Designing a nanobody against the ascorbate-specific PTS system EIIA component

The target is the ascorbate-specific PTS system EIIA component from Micrococcales.

Target sequence: MVRLSDLISVPAIRLEVDAEDWRSAIQHTGALLADVGVAGPSYTQAMVDVVEEHGPYIVITPGFALAHARPDASVTATGLSFVRLAAPVRFGHASNDPVTIVMALTAQDPGAHQQALASLAQVLVSRPLHSVRTFCESSVSI

Starting nanobody, numbered sequentially along the chain: QVQLVESGGGLVQAEGSLRLSCLVSGDYAGFFEMGWYRQAPGKQREFVARINFLGSTDYADSVRGRFTISKDNSKKTLYLQMGSLQPEDTAVYYCRLISLGDYWGQGTQVTVSS

Here is the predicted structure of the unmutated complex.
Amino acid sequence: MVRLSDLISVPAIRLEVDAEDWRSAIQHTGALLADVGVAGPSYTQAMVDVVEEHGPYIVITPGFALAHARPDASVTATGLSFVRLAAPVRFGHASNDPVTIVMALTAQDPGAHQQALASLAQVLVSRPLHSVRTFCESSVSI
Amino acid sequence: QVQLVESGGGLVQAEGSLRLSCLVSGDYAGFFEMGWYRQAPGKQREFVARINFLGSTDYADSVRGRFTISKDNSKKTLYLQMGSLQPEDTAVYYCRLISLGDYWGQGTQVTVSS
């Protein structure tokens, strides 16, 4: 059984994050990828640019966004980051706003990206809010 | 290289049905979201329906209850079942795939006669 805690390291997790808007929320997730050394600031900007260009398709289920972009030279490994927002943030999604959880995914190549999405789908498909709640409870008890 | 090929369009009388297919080929790094869009003559392309890698679906208000999006991962095919068709549904229908890139098919014509 794949658990969310198996996919994300503790240093890539922040809870109770203050974000003024969706751009700030994504920037926090990108900063965590940089802190753990898997991607640089240009990847964070690419994730913001994707949403500006294509809209908030990254809000994949009620309350939950998964930011990602095409890797650039600053991406050195596959990684995930996780942010729980202190207050809900609107991304502009017609059905799934407001958002309280923002994750970011970076992957060096298409195969790694596909594998990461498959792993996340296994964790999130039947009970995405339950999976997130269990993850937050586990992170607090550490 | 990723390619999307739509099929199943055609001429149908009002209140009729059609099923569109979109076959995906090439190395696309797994799909994040797939969808159907349409463009009537002289209009901008508009959203019809989408489904993401979690299986969550969404529809434009104008088609909700009449159209159903689905996918078959083993056949790498996206479907749009269109029922209760009206002349206003006449358009070129495009398949879209979002993965690490944003890809569009060439479109299939749907014409609904009154």

However believable, the structures and binding effects described here are computed, not measured.

1. Problem: The starting nanobody is the first reference, and its CDR2 residue Phe53 rests against target Ile60, Leu66, Leu117 and Ala121. What does Phe53Ser do? Solution: Predicted binding is far weaker, and the mutant cannot be placed reliably on the target. A small polar side chain is probably a poor substitute for a ring on this hydrophobic patch.

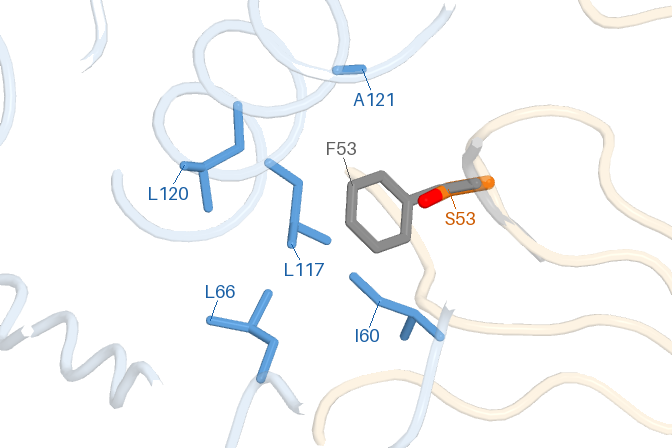
Phe53Ser laid onto the reference pose, with the old side chain gray, the new one orange, and target Ile60, Leu66, Leu117 and Ala121 blue. Each close-up shows one of several predicted models, with close polar atoms joined by dashes; only those that persist from model to model count as bonds in the text.

2. Problem: Next door, binder Leu54 touches target Ile60 and Ala121. How does Leu54Trp fare? Solution: It comes out far behind in the prediction. No dependable binding arrangement emerges, perhaps because the indole is too bulky for the space leucine occupies.

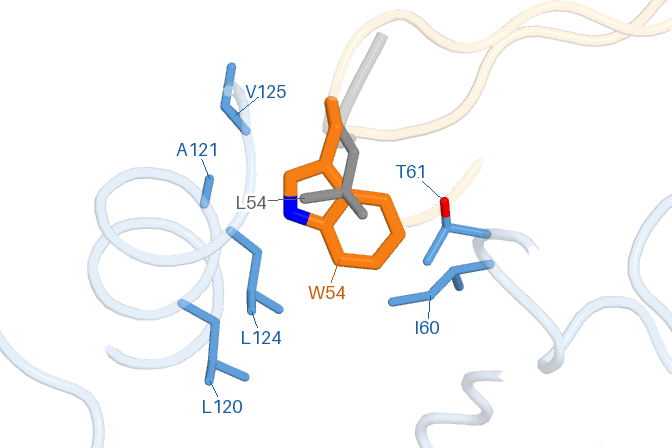
Leu54Trp laid onto the reference pose, near target Ile60, Thr61, Ala121 and Leu124.

3. Problem: In CDR3, Arg96 hydrogen-bonds to target His54. What follows from Arg96Ile? Solution: The ranking is about level, so arginine stays. Isoleucine only grazes target His54, while binder Ile98 settles against that histidine and binder Asp102 lies near the like-charged target Glu53. The hydrogen bond seems dispensable, or the new packing offsets its loss.

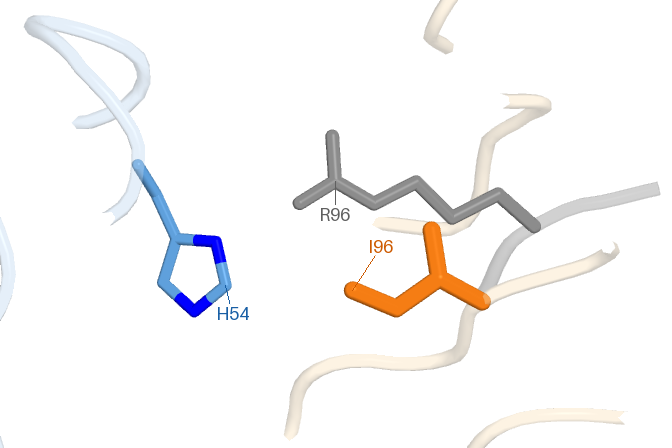
Arg96Ile beside target His54.

4. Problem: Gly30 in CDR1 brushes target Gln114 and Leu117. What is the effect of Gly30Ala? Solution: Computed binding is essentially unchanged, and the reference stands. Alanine makes the same faint contacts, so its methyl group apparently adds little, and binder Ala29 loses its backbone hydrogen bond to target His113.

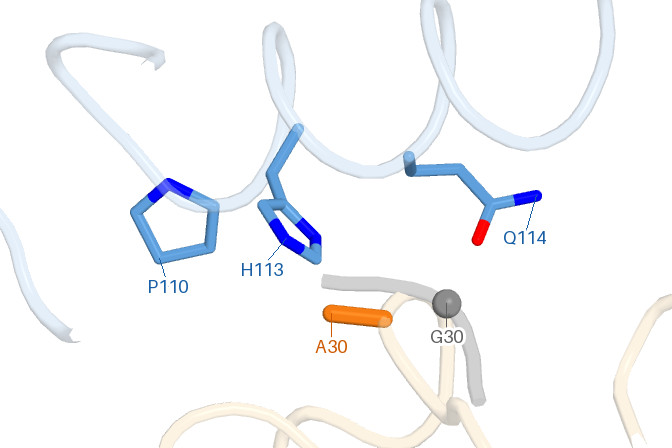
Gly30Ala near target Pro110, His113 and Gln114.

5. Problem: Binder Phe53 covers target Ile60, Leu66, Leu117 and Ala121. Where does Phe53Ala rank? Solution: It ranks lower. Alanine holds no lasting contact, and the binder also loses the Arg96 hydrogen bond to target His54 and the Leu100 contact with target Pro71. Being nonpolar seems insufficient without the size to reach the patch.

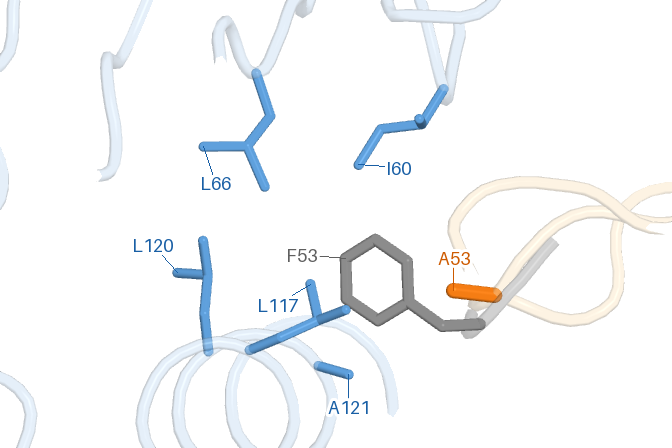
Phe53Ala with target Ile60, Leu66, Leu117 and Ala121.

6. Problem: Gly55 in CDR2 has no persistent contact with the target. What happens with Gly55Asp? Solution: Computed binding goes up, and this mutant becomes the reference. Asp55 only skims target Val125, but binder Ala29 now packs against target His113, and binder Tyr103 hydrogen-bonds to target Arg70. The binder gives up Arg96's bond to target His54 and Leu100's contact with target Pro71. The benefit may be indirect, since the aspartate's own contact does not explain it.

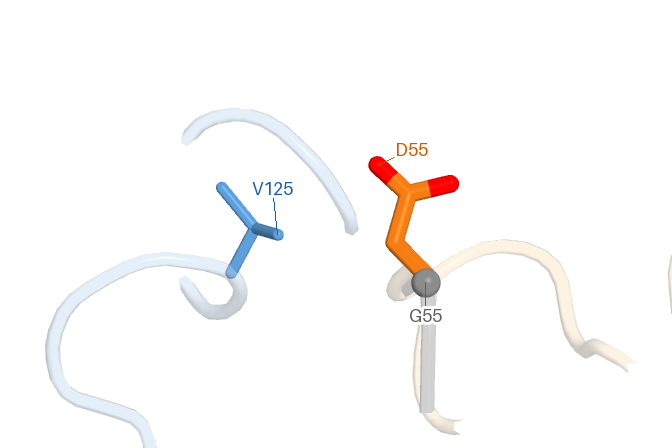
Gly55Asp beside target Val125.

7. Problem: Ser56, also in CDR2, lightly touches target Ile60. How does Ser56Arg compare? Solution: It comes out ahead in the prediction, making Gly55Asp+Ser56Arg the reference. Arginine hydrogen-bonds to target Thr61 and lies against both that residue and target Pro62, while binder Leu54 also gains contact with the threonine. The long side chain and polar tip probably reach a target loop that serine is too short to engage.

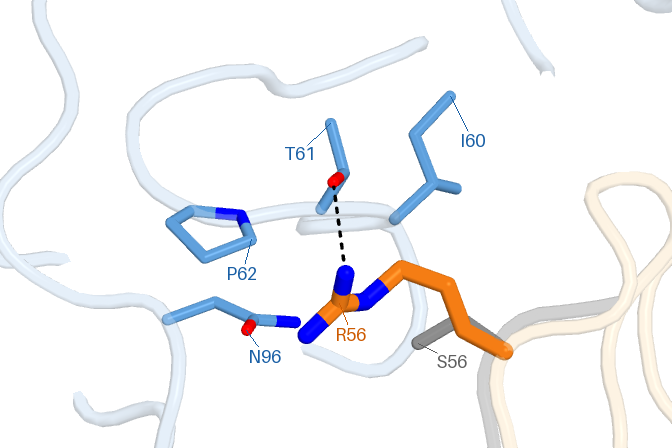
Ser56Arg with target Ile60, Thr61, Pro62 and Asn96.

8. Problem: In this reference, binder Phe53 sits against target Ile60, Leu66 and Leu117. What does Phe53Leu bring? Solution: It brings a predicted loss. Leucine meets target Leu117 and Ala121 but no longer packs against Ile60 or Leu66. Binder Arg56 leaves target Pro62, and binder Leu100 trades target His113 for Val50, Tyr57 and His68. Together with serine and alanine, this suggests that spanning the patch takes a broad aromatic ring.

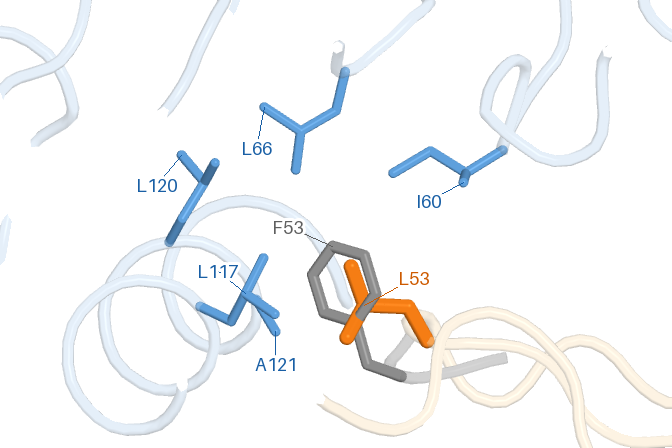
Phe53Leu with target Ile60, Leu66, Leu117 and Ala121.

9. Problem: Phe31 in CDR1 makes only glancing contact with target Leu117. What does the added hydroxyl of Phe31Tyr do? Solution: Computed binding goes down. Tyrosine keeps the same marginal contact. Binder Asp27 loses target Pro110, while other contacts appear, including binder Phe53 with target Ala121. These mixed shifts offer no clear explanation.

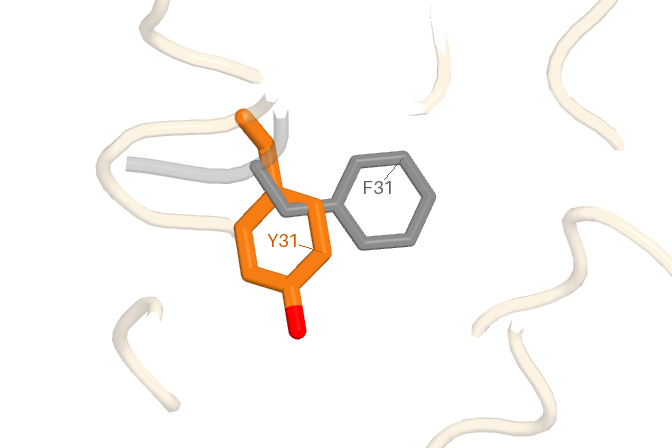
Phe31Tyr, with no target residue near enough to be drawn.

10. Problem: Phe32 in CDR1 nestles among target Tyr57, Ile58, Ile60, Leu66, His68 and Leu117. How does Phe32Tyr rank? Solution: It ranks far lower. The binder shifts, leaving Tyr32 without a stable contact, and binder Phe31 takes over target Leu66, His68 and Leu117. Binder Asp27 and Ala29 lose target Pro110, and the latter's backbone bond to target His113 breaks. This largely hydrophobic pocket probably lacks the room or a suitable partner for a hydroxyl.

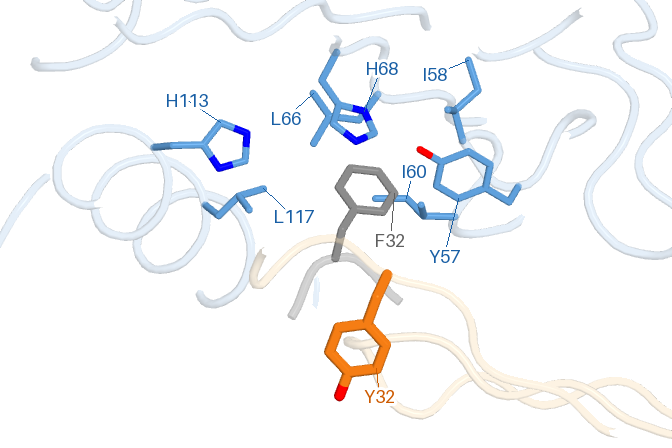
Phe32Tyr with target Tyr57, Ile58, Ile60, Leu66, His68 and Leu117.

11. Problem: Ala29 in CDR1 touches target Pro110 and His113, and its backbone hydrogen-bonds to that histidine. What results from Ala29Lys? Solution: Predicted binding is weaker. Lysine lies along target Pro110 and Gln114, but the bond to target His113 is gone, as is binder Leu100's backbone bond to target Arg70. New contacts, including a backbone bond from binder Phe31 to target Gln114, do not compensate. The longer side chain may disturb how CDR1 meets the target helix.

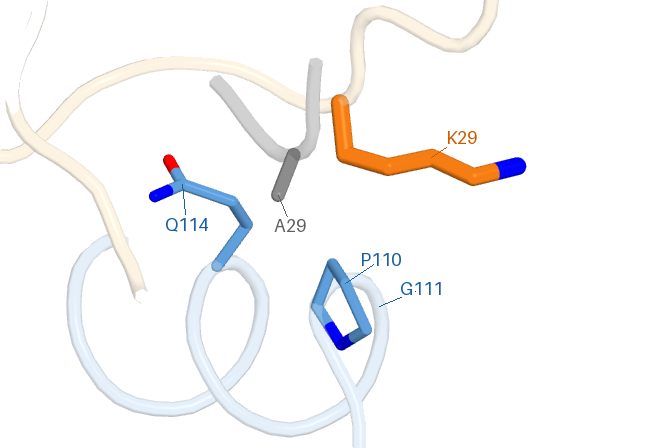
Ala29Lys, with the old binder laid onto the new pose, near target Pro110, Gly111 and Gln114.

12. Problem: Gly101 in CDR3 just reaches target Arg70. What is the outcome of Gly101Ile? Solution: The predicted loss is large. Isoleucine still only brushes that arginine. Binder Phe53 gains target Ala121, but binder Asp27 loses target Pro110, and binder Ala29 loses both its packing and its bond with target His113. A branched residue may prevent a CDR3 shape that glycine allows, unsettling CDR1 in turn.

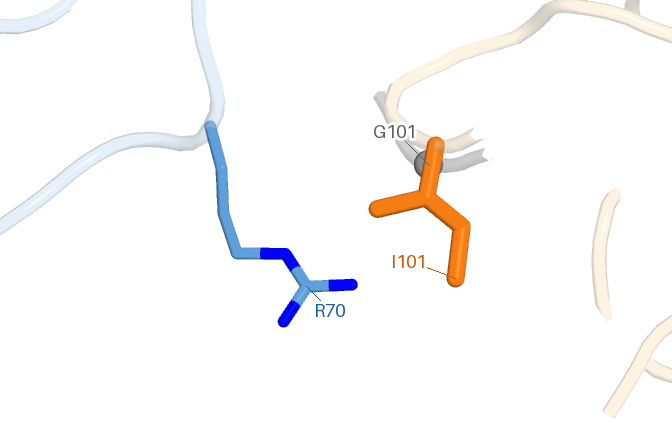
Gly101Ile beside target Arg70.

13. Problem: Leu100 in CDR3 contacts target Ala69, Arg70 and His113, with a backbone hydrogen bond to the arginine. How does Leu100Asn perform? Solution: It falls far behind in the prediction. Asparagine retains only the packing against target Arg70. Since the two side chains are similar in size, the site likely favors hydrocarbon over a polar amide.

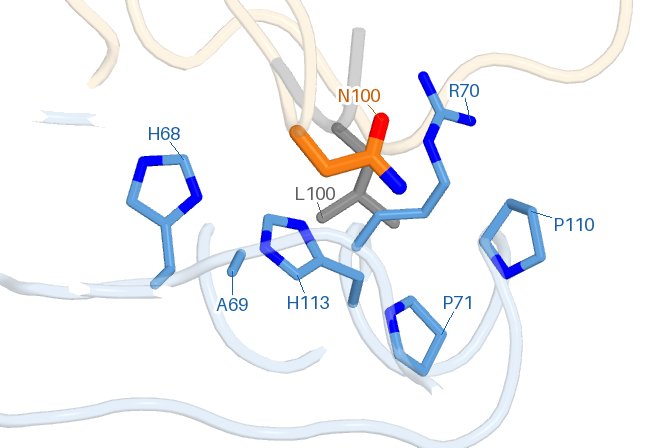
Leu100Asn with target Ala69, Arg70, Pro110 and His113.

14. Problem: Binder Ala29 still rests on target Pro110 and His113, with its backbone bonded to the latter. What does Ala29Gly do? Solution: Predicted binding is stronger, and the change joins the reference. Glycine gives up the packing but keeps the bond to target His113 and adds a backbone-to-backbone hydrogen bond with target Gln114. Binder Leu100 picks up target Pro110. Removing the methyl group plausibly lets the main chain fit more closely against the helix.

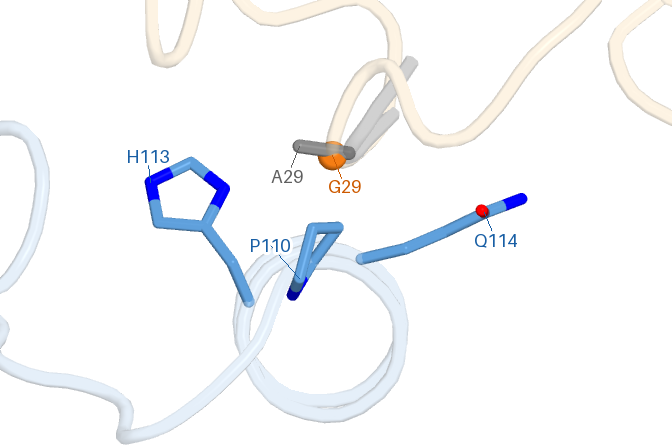
Ala29Gly with target Pro110, His113 and Gln114.

15. Problem: Binder Gly29 now bonds through its backbone to target His113 and Gln114. What happens with Gly29Trp? Solution: Computed binding goes down sharply. Tryptophan spreads over target Pro71, Gln108, Asp109, Pro110 and His113 and keeps the histidine bond, but target Gln114 now bonds to the backbone of binder Tyr28 instead. Binder Asp27 and Leu100 lose target Pro110, and binder Ile98 loses target His54. As with lysine, bulk here seems to disrupt more than it adds.

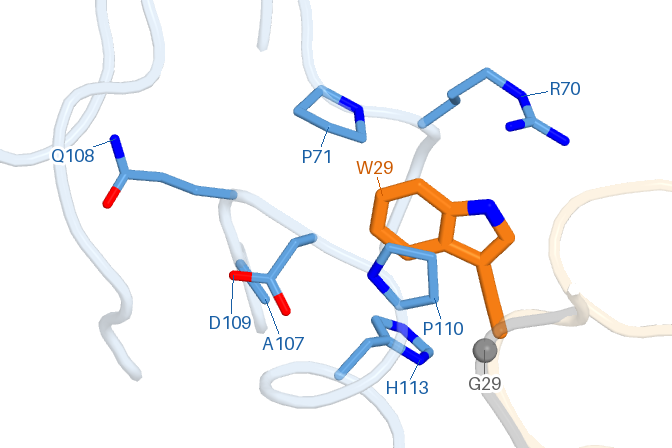
Gly29Trp with target Pro71, Gln108, Asp109, Pro110 and His113.

16. Problem: Asp102 in CDR3 both leans on and hydrogen-bonds to target His54. Where does Asp102Ala land? Solution: It roughly ties with the reference in the prediction, so aspartate stays. Alanine keeps the packing without the hydrogen bond, which suggests, as Arg96Ile does, that bonding to this histidine contributes little.

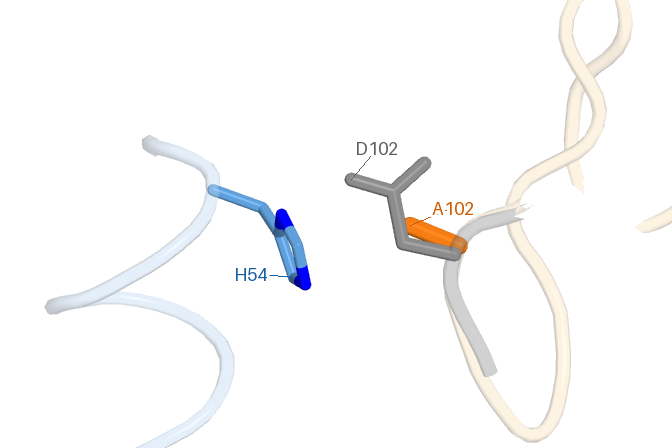
Asp102Ala beside target His54.

The best design overall is Ala29Gly+Gly55Asp+Ser56Arg, which ranks far higher than the starting nanobody and has a confidently predicted interface.

Final sequence: QVQLVESGGGLVQAEGSLRLSCLVSGDYGGFFEMGWYRQAPGKQREFVARINFLDRTDYADSVRGRFTISKDNSKKTLYLQMGSLQPEDTAVYYCRLISLGDYWGQGTQVTVSS

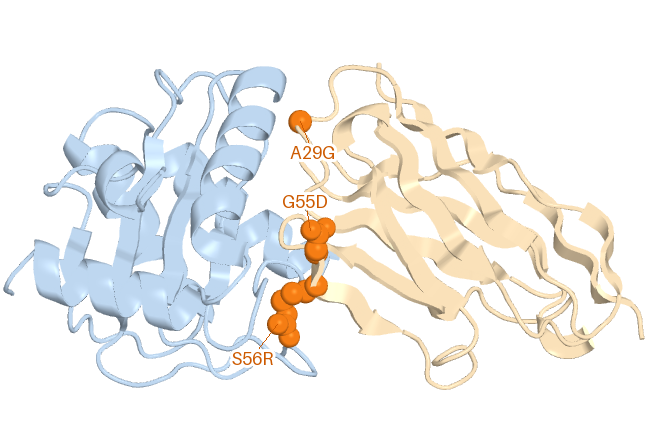
The whole final complex, with the target pale blue, the binder pale orange, and the side chains that differ from the start as orange spheres.

The predictions favor a binder with a hydrophobic center: Phe32 and Phe53 over target Ile60, Leu66 and Leu117, Leu54 alongside them, and Leu100 against target Pro110 and His113. Around that center, they favor glycine at binder position 29, whose backbone bonds to target His113 and Gln114, and a long hydrogen-bonding arginine at 56, reaching target Thr61 and Pro62. Aspartate at binder position 55 also helps, for less clear reasons.

The changes to avoid in the binder, by the same predictions, are smaller side chains at 53, tyrosine at 31 or especially 32, tryptophan at 54, a polar amide at 100, and bulk at 29 or 101. Binder positions 30, 96 and 102 each tolerate the one change tried, and a hydrogen bond to target His54 appears optional.